Antibody variants against a Butyricimonas DUF4279 protein

The starting design is an antibody Fv, a pair of heavy-chain and light-chain variable domains, sitting across a loop, a strand and a helix of a DUF4279 domain-containing protein from Butyricimonas.

Starting design: VH: EVQLVQSGAEVKKPGASVKVSCKASGYISTFTVFHWVRQAPGQGLEWIGGIYPSAGWTKYRQKFQGRVTMTADTSTSTVYMELSSLRSEDTAVYYCARLKLVPPDYRGARGLDVWGQGTLVTVSS VL: DVQVTQSPSSLSASVGDRVTITCRSSQSLLSVYGNNILSWYLHKPGKAPQLLIYEASTRASGVPDRFSGSGSGTDFTLTISSLQPEDFATYYCMQNYEFPRTFGQGTKVEIK

Target: MTGLKAVDFKIEKTMYYYSLRIYTVNLIQVRQVNELLGVRSNYPKEDDWSLEVVQKEDDPPFLFIDYFLSLLEGKYEKLESIGISRENISIWVLYEYEGQCNMEYDPVSIKKMGENGIALCISCWEK

Predicted starting complex, target first:
């Protein structure tokens, strides 16, 4: 639902950045998260496991809430066992906009975020 | 193991429409896109468009824009392609194929890994 | 639109030969994630196309080791190290980097 309804119909292409971010304390924990989730961080740091996805304007919409929560499904107990609680996990939307920025999140997706106990963080700025 | 089964061959007159179905053997996952590809006699493969059922999204090659409509029925795990205003050059075998969206490169890096058997559409007067 | 061009358009070869097919893209297919969004397919008359290679160099499940892909950016190669009787077919590259998706013109590999 995000990105499909940009208010400003522009000739220039816009990009949306979505990430699953997990606060970690060392690179061992980063590797453990890679193995547990079955996907590798594309921006690993000692204190930050991050999987970032870039969606260009005319790409298929990235259903990022569904995708990122699907990676976590059934994994919360195992994540806790390696020192990662839900407070260490967040989903981020980064968006550089021109003119006006309208975002819409459907109630089902927002309910899933709340039920999982995962923060949705939005950072947007004008060019 | 996912299989894609398409509807049977069709013979049409110029100006008519055709609707080809493509049924997946299992549940269509949230991250699956379907592409339609055709091959006319003596020609190579030609991409027609794609449908992302979970997002309600379609994309068509420009030459087909206005003549093609792709739809999905997730309850029956079936996608459809309808091509209207048929011409003799639309005679081709039409394939549906699956693309899994696998981040981080969301453009579908994994290729078209499962294909339907093809549907011959013949347009003749 | 991104164009992909194959070479050669056809070739004749014998069982056991090493076969090389090239695909050149009008734009780089290298993503910001460091992978190349190019795939290779085998197509025989009367059958559906079959995925051989994705991300330029990764073999799809069940594809024999004699098939390999290489290259990056704009220049890509499919190699069949020792041609088998079942490998006589038409081969296509496809870019999935941007819309519209585009195939190469095809390379027909024929028995000599």
């Amino acid at each position: 639902m995000t990105g499909l309804k940009a208010v400003d119909f522009k000739i220039e292409k816009t990009m949306y950045y979505y990430s699953l971010r997990i606060y970690t304390v060392n690179l061992i924990q980063v590797r453990q998260v890679n193995e547990l989730l079955g996907v590798r961080s594309n921006y690993p740091k000692e204190d930050d496991w991050s999987l970032e996805v870039v969606q260009k304007e005319d790409d298929p919409p990235f259903l990022f809430i569904d995708y990122f929560l699907s990676l976590l499904e059934g994994k919360y107990e195992k994540l806790e066992s390696i020192g990662i609680s839900r407070e260490n996990i967040s989903i981020w939307v980064l968006y550089e906009y021109e003119g006006q920025c309208n975002m819409e999140y459907d109630p089902v997706s927002i309910k899933k975020m709340g039920e999982n106990g995962i923060a949705l963080c939005i950072s947007c700025w004008e060019k | 193991e996912v299989q894609l089964v398409q509807s049977g061959a069709e013979v049409k007159k110029p100006g008519a429409s055709v609707k080809v179905s493509c049924k997946a053997s299992g549940y269509i996952s949230t991250f699956t896109v379907f592409h339609w590809v055709r091959q006319a006699p003596g020609q190579g493969l030609e991409w027609i468009g794609g449908i992302y059922p979970s997002a309600g999204w379609t994309k068509y090659r420009q030459k087909f824009q206005g003549r093609v409509t792709m739809t999905a029925d997730t309850s029956t795990s079936t996608v459809y392609m309808e091509l209207s205003s048929l011409r003799s050059e639309d005679t081709a075998v039409y394939y549906c194929a699956r693309l899994k969206l696998v981040p981080p490169d969301y453009r579908g890096a994994r290729g078209l890994d499962v294909w339907g058997q093809g549907t011959l559409v013949t347009v003749s007067s | 639109d991104v164009q992909v061009t194959q070479s050669p358009s056809s070739l004749s070869a014998s069982v056991g030969d090493r076969v090389t097919i090239t695909c050149r893209s009008s734009q780089s297919l290298l993503s910001v994630y460091g992978n190349n969004i190019l795939s290779w397919y085998l197509h025989k008359p009367g059958k559906a196309p079959q995925l051989l290679i994705y991300e330029a160099s990764t073999r799809a499940s069940g594809v024999p080791d004699r098939f390999s892909g290489s290259g990056s950016g704009t220049d890509f190669t499919l190699t069949i190290s020792s041609l088998q009787p079942e490998d006589f077919a038409t081969y296509y590259c496809m870019q999935n980097y941007e819309f519209p998706r585009t195939f190469g013109q095809g390379t027909k590999v024929e028995i000599k």

All structures and binding outcomes here come from computation, and none has been measured. Residues are numbered sequentially along each chain, without an antibody numbering scheme.

Heavy-chain Y52, A55, W57 and Y106 and light-chain F99 gather around the target loop from D59 to L63. Heavy-chain F31 rests on target D66 and Y67 in the helix, while light-chain Y33 meets the target strand at E52 and V54. Each mutant is made from, and compared with, the best design so far, called the working design.

1. What happens if we change Y to H at light-chain position 33? Result: the change is predicted to be tolerated, with no clear advantage, so the working design stays as it is. In this first light-chain binding loop, tyrosine hydrogen-bonds to the backbone of target E52 and V54 and leans on V54. Histidine keeps the bond to E52, rests against that residue and bonds to target N42. Light-chain V32 takes over contact with target V54, and light-chain E98 forms a salt bridge with target K56. The exchanges appear to balance.

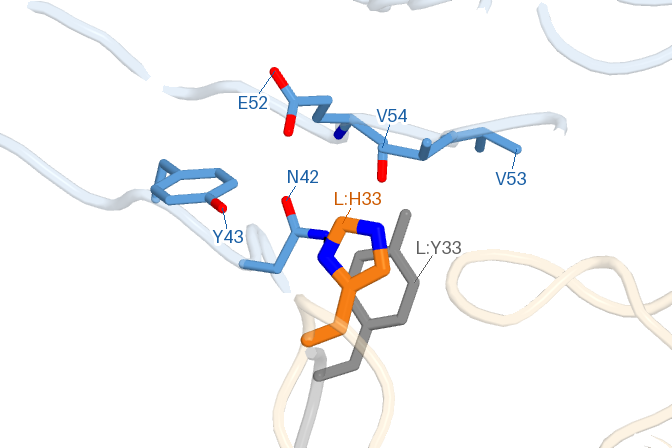
Y to H at light-chain position 33, with the old side chain gray, the new one orange and target residues including N42, E52 and V54 blue. Throughout, dashed lines are the polar contacts of just the one model drawn; the discussion ignores those that don't recur across predictions.

2. How about Y to F at heavy-chain position 106? Result: this mutant is a much poorer predicted binder and is set aside. The tyrosine, in the third heavy-chain loop, lies against target V53, P60, P61 and F62 and hydrogen-bonds to the P61 backbone. Phenylalanine keeps the ring but lacks the hydroxyl, which may matter for holding a ring here. The mutant cannot be placed reliably on the target, so that remains an inference.

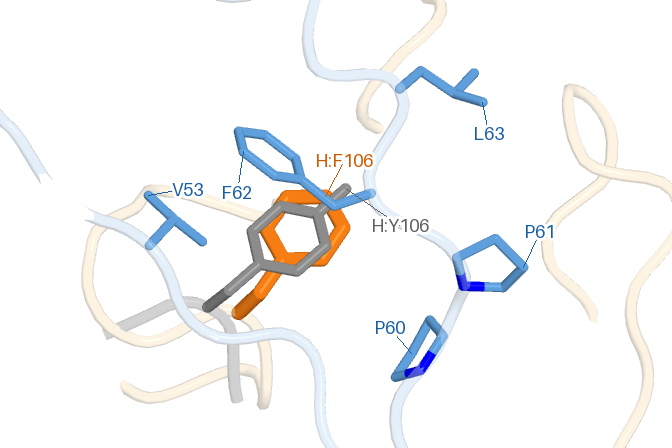
Y to F at heavy-chain position 106, beside target V53, P61 and F62.

3. What do you expect from two heavy-chain changes together, F to H at position 31 and W to K at position 57? Result: a large predicted loss, and neither is kept. F31, in the first heavy-chain loop, covers target D66 and Y67, while W57, in the second, covers target D59, P60 and P61. Both replacements are more polar and plausibly suit these ring-rich surfaces less well. No dependable binding arrangement emerges, and we cannot divide the blame.

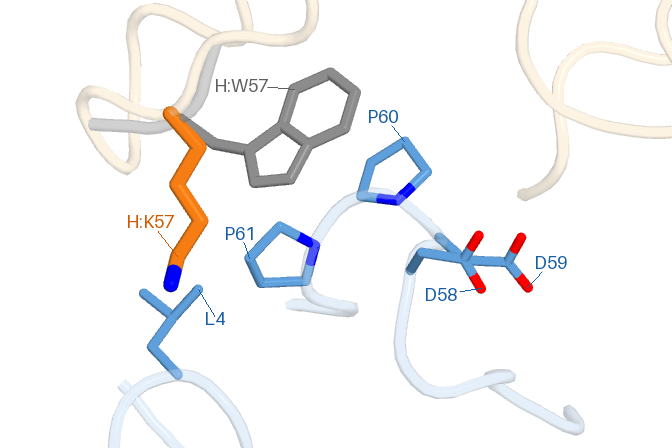
W to K at heavy-chain position 57, overlaid on the earlier design's pose near target D59, P60 and P61.

4. And F to Y at heavy-chain position 31, on its own? Result: this is predicted to be damaging, so phenylalanine stays. Tyrosine adds a hydroxyl to the ring that meets target D66 and Y67. Such a group needs room and, if buried, a hydrogen-bond partner. The helix may offer neither, although the mutant's placement is too uncertain to tell.

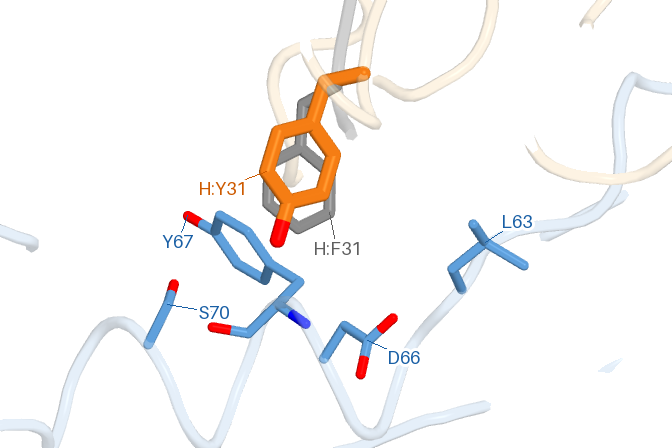
F to Y at heavy-chain position 31, with target D66, Y67 and S70.

5. What if the heavy chain takes V to I at position 33 along with R to F at position 107? Result: the mutant is a better predicted binder and becomes the working design. Valine makes no consistent target contact, whereas the longer isoleucine reaches target P60. Arginine holds a positive charge near the likewise positive target K56, whereas phenylalanine settles against target Q55, D59, P60 and F62. In exchange, heavy-chain P103 leaves target F62, and heavy-chain Y106 loses both its contact with target P60 and its bond to the P61 backbone. Less repulsion and new packing probably outweigh these costs, but neither change can be credited alone.

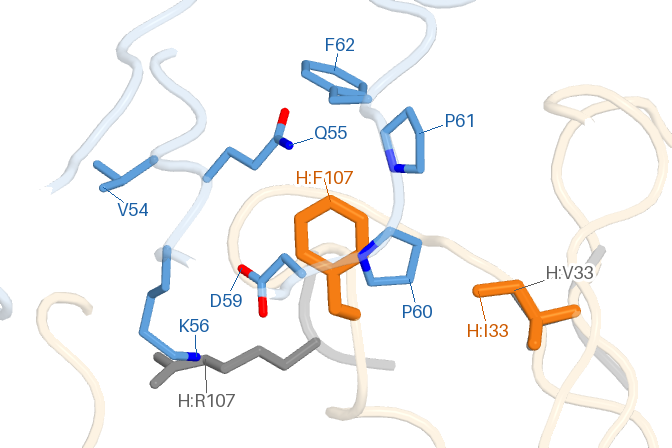
V to I at heavy-chain position 33 and R to F at position 107, near target K56, D59, P60 and F62.

6. How does W to F at heavy-chain position 57 fare? Result: a predicted loss, leaving tryptophan in place. In the working design it lies on target P60 and P61. Phenylalanine touches both, and target D59 too, so the contacts alone do not explain the outcome. Prolines pack well against aromatic faces, and the broader face of tryptophan may cover the pair better.

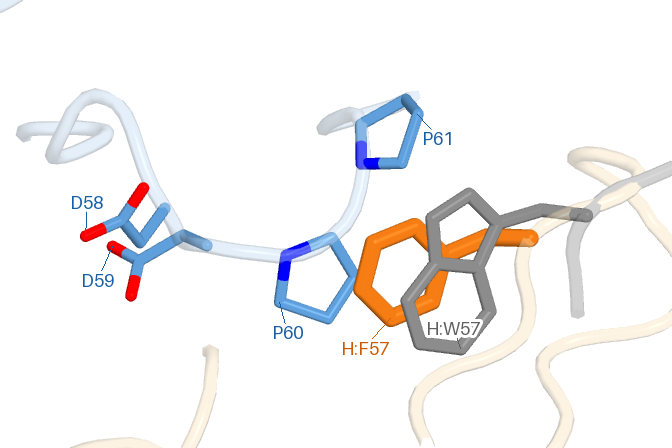
W to F at heavy-chain position 57, beside target D59, P60 and P61.

7. What follows from P to L at heavy-chain position 103? Result: predicted binding is essentially unchanged, and proline is retained. This third-loop residue touches target L51 and Y67. Leucine keeps both and adds target V53, with no evident benefit. Either nonpolar side chain seems adequate for this patch between strand and helix.

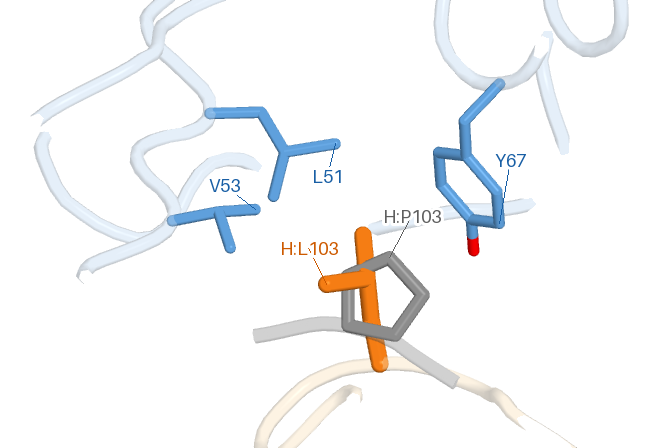
P to L at heavy-chain position 103, with target L51, V53 and Y67.

8. Where does Y to R at heavy-chain position 52 take us? Result: the change is predicted to be severely damaging and is dropped. Tyrosine, in the second heavy-chain loop, sits against target L63 on a nonpolar stretch. Arginine would bring a charge there that is costly to shield from water. That is a plausible cause, though there is no trustworthy model of the mutant complex to confirm it.

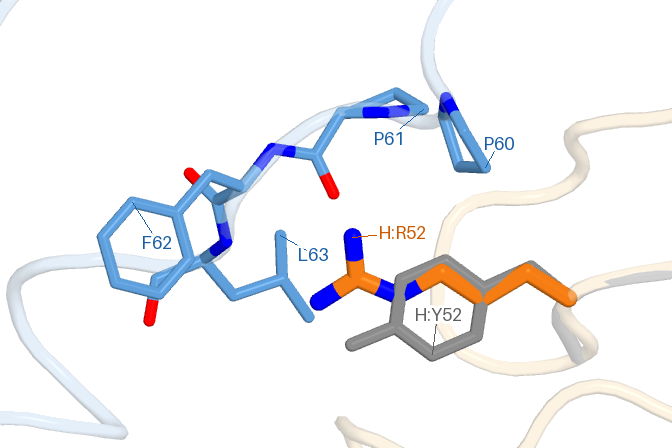
Y to R at heavy-chain position 52, overlaid on the earlier design's pose near target P61 and L63.

9. What would you guess for F to M at heavy-chain position 31? Result: a poorer predicted binder, which is not carried forward. Methionine keeps target Y67 but trades D66 for F62. The third heavy-chain loop also adjusts: its P103 and P104 gain contacts and its Y106 regains the bond to target P61, while its F107 lets go of target Q55 and F62. A flexible side chain may support the helix less well than a flat ring.

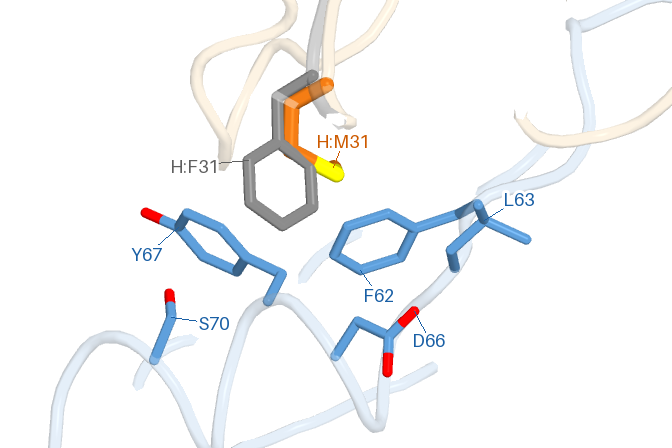
F to M at heavy-chain position 31, near target F62, D66 and Y67.

10. What comes of pairing I to W at heavy-chain position 33 with W to F at heavy-chain position 57? Result: the predicted loss is large, and both are discarded. The original residues share target P60, with the tryptophan also covering P61; the mutant has no convincing placement. The change at 57 is already unfavorable alone, and the steeper fall here suggests that tryptophan at 33 adds trouble, perhaps by crowding.

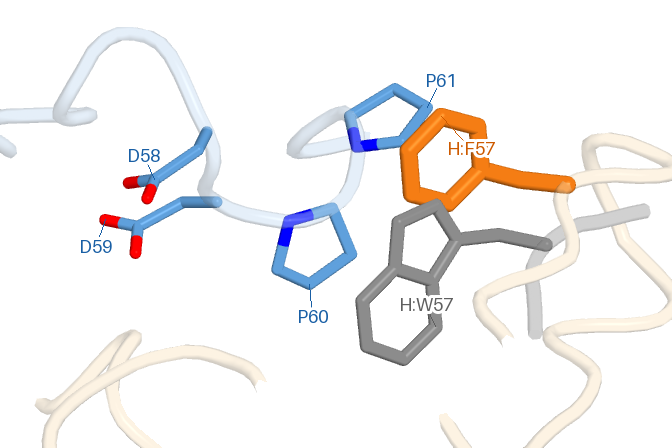
W to F at heavy-chain position 57, with target D58 through P61.

11. What does Y to H at light-chain position 33 do in the present working design? Result: this time it is predicted to be advantageous, and it is adopted. Tyrosine bonds to the backbone of target E52 and V54. Histidine instead nestles against both and hydrogen-bonds to target Y43. Light-chain V32 also reaches target V54, while heavy-chain F107 leaves target Q55. The same change is neutral in mutant 1, so its value appears to depend on the heavy-chain changes made since, which may seat the light chain differently.

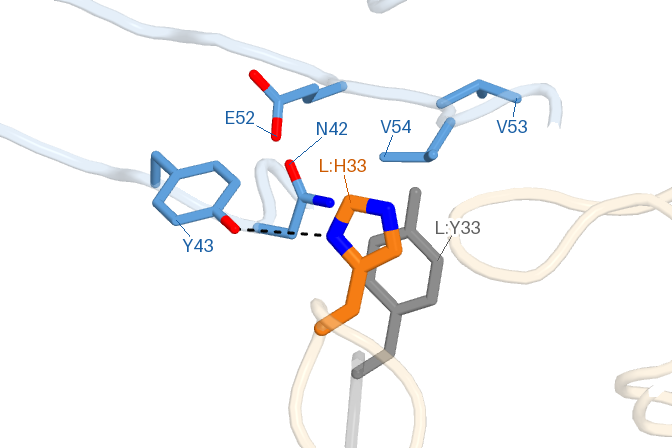
Y to H at light-chain position 33, beside target Y43, E52 and V54.

12. How do S to D at position 54 and P to L at position 103 work together in the heavy chain? Result: they give a predicted loss, and neither is taken up. Serine only grazes target L63, and aspartate only grazes target M1 and L63. Leucine keeps proline's contacts, now target L51, V53 and Y67, and adds F62. Among other shifts, heavy-chain L101 gains target F62 and Y67, but heavy-chain F31, Y106 and F107 lose target S70, Y67 and D59, respectively. Since leucine alone is tolerated in mutant 7, we might suspect the added negative charge near an acidic target surface, but aspartate is never tested alone.

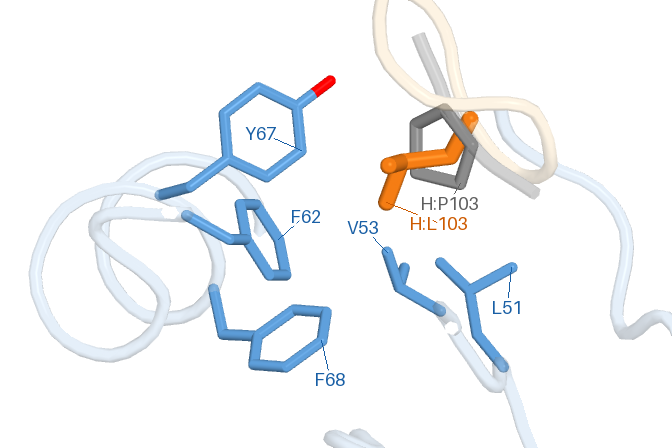
P to L at heavy-chain position 103, among target L51, V53, F62 and Y67.

13. What about Y to M at heavy-chain position 106? Result: a predicted gain, making this the working design. Both residues contact target V53, F62 and Y67, so the partners themselves offer no explanation. Elsewhere, light-chain H33 gains a bond to the target V54 backbone, heavy-chain P103 leaves target V53, and light-chain E98 approaches the similarly charged target D58. Recall mutant 2, where tyrosine still has its bond to target P61. With that bond already gone, pliable methionine may fit the nonpolar cluster better than a rigid ring.

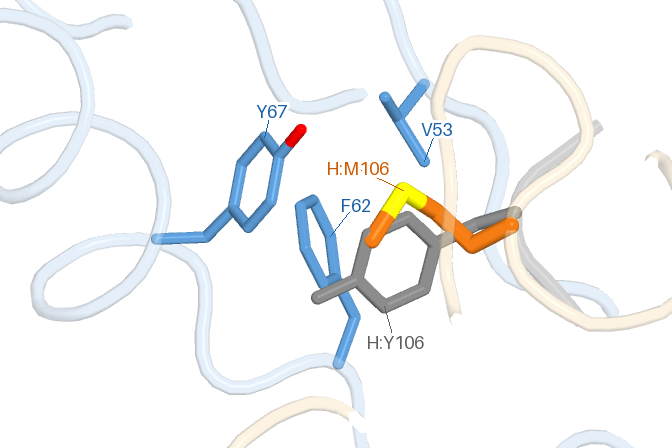
Y to M at heavy-chain position 106, with target V53, F62 and Y67.

14. What is the effect of F to L at heavy-chain position 107? Result: the mutant is a far poorer predicted binder, so phenylalanine remains. Leucine holds on to target D59 and P60 but misses F62. Light-chain H33 gains packing against target Y43 while losing E52 and the V54 backbone bond. Being nonpolar seems insufficient at 107, where a ring may be needed to reach target F62.

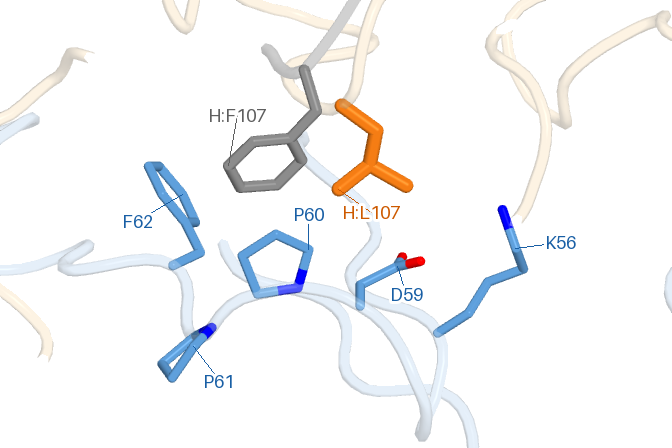
F to L at heavy-chain position 107, near target D59, P60 and F62.

15. How would you rate W to L at position 57 combined with P to M at position 104, both in the heavy chain? Result: the pair is predicted to be highly damaging and is left behind. Leucine removes the aromatic face over target P60 and P61. The proline at 104 merely brushes target N42 and E52 through V54, but it may hold its own loop in shape. The mutant's position on the target is unresolved, and either change could be responsible.

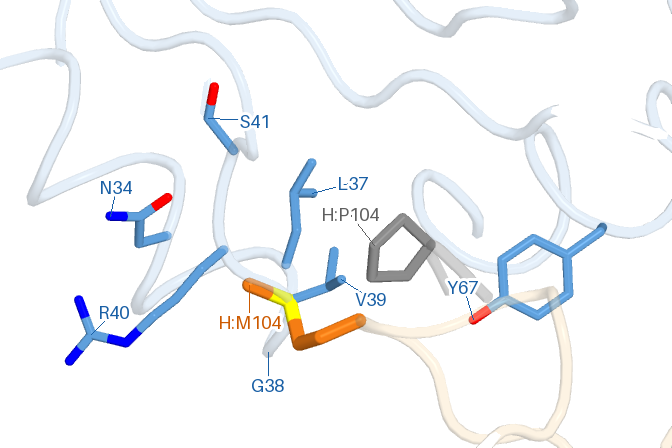
P to M at heavy-chain position 104, overlaid on the earlier design's pose near target V39, R40 and Y67.

16. What happens with F to K at heavy-chain position 107? Result: a large predicted loss, and the working design stands. Lysine forms a salt bridge with target D59, but gives up the ring's contacts with P60 and F62 and sits near positive K56. Heavy-chain Y52 gains target P61, yet heavy-chain M106 loses target Y67, light-chain H33 loses target E52, and the light-chain Y97 backbone no longer bonds to target K56. The salt bridge apparently cannot repay the lost packing and added repulsion.

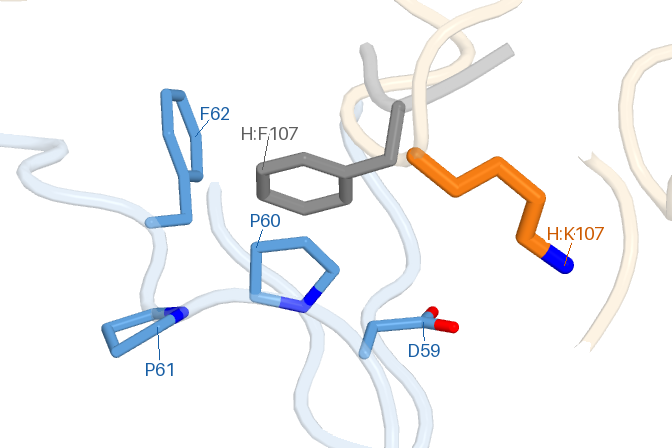
F to K at heavy-chain position 107, beside target D59, P60 and F62.

17. How does F to M at heavy-chain position 31 behave in this background? Result: it is again predicted to be damaging and is not kept. Phenylalanine spans target D66, Y67 and S70, while methionine reaches only Y67. A new salt bridge between light-chain E98 and target K13 does not make up the difference. Losses in two backgrounds suggest that the helix is better served by the ring.

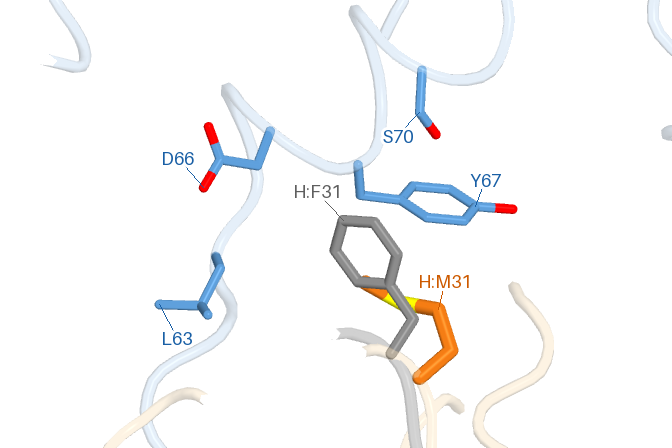
F to M at heavy-chain position 31, with target D66, Y67 and S70.

The best design overall is mutant 13, a far better predicted binder than the start, with a confidently modelled interface. It carries V to I at position 33, Y to M at position 106 and R to F at position 107 in the heavy chain, plus Y to H at light-chain position 33.

Final design: VH: EVQLVQSGAEVKKPGASVKVSCKASGYISTFTIFHWVRQAPGQGLEWIGGIYPSAGWTKYRQKFQGRVTMTADTSTSTVYMELSSLRSEDTAVYYCARLKLVPPDMFGARGLDVWGQGTLVTVSS VL: DVQVTQSPSSLSASVGDRVTITCRSSQSLLSVHGNNILSWYLHKPGKAPQLLIYEASTRASGVPDRFSGSGSGTDFTLTISSLQPEDFATYYCMQNYEFPRTFGQGTKVEIK

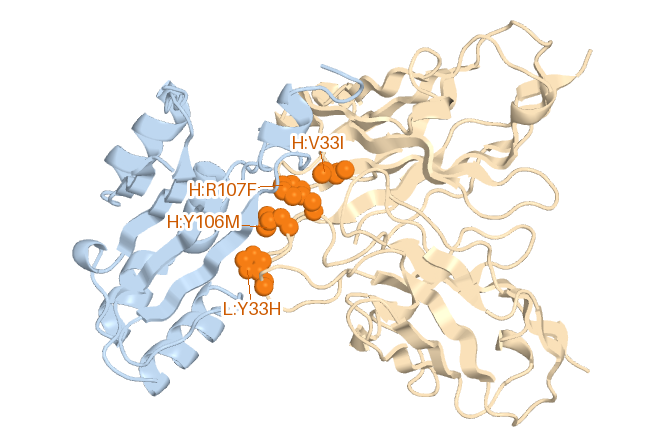
The final complex, with the target pale blue, the binder pale orange and side chains that differ from the start as orange spheres.

So what does this target want from a binder? The predictions favor nonpolar, largely aromatic cover for the target loop from P60 to L63: heavy-chain W57 over the prolines, heavy-chain F107 reaching target F62, and heavy-chain Y52 against target L63, with a modest side chain such as heavy-chain I33 alongside. At the target helix they favor a plain phenyl ring at heavy-chain position 31. Between helix and strand they accept proline or leucine at heavy-chain position 103. Once heavy-chain I33 and F107 are present, they prefer histidine at light-chain position 33, hydrogen-bonding beside the strand, and then flexible methionine at heavy-chain position 106.

They disfavor positive charge at heavy-chain positions 52 and 107, smaller side chains at 57 and 107, and a hydroxyl or flexible chain at 31. An added contact or salt bridge is not enough by itself to improve predicted binding, especially when it comes at the expense of those rings.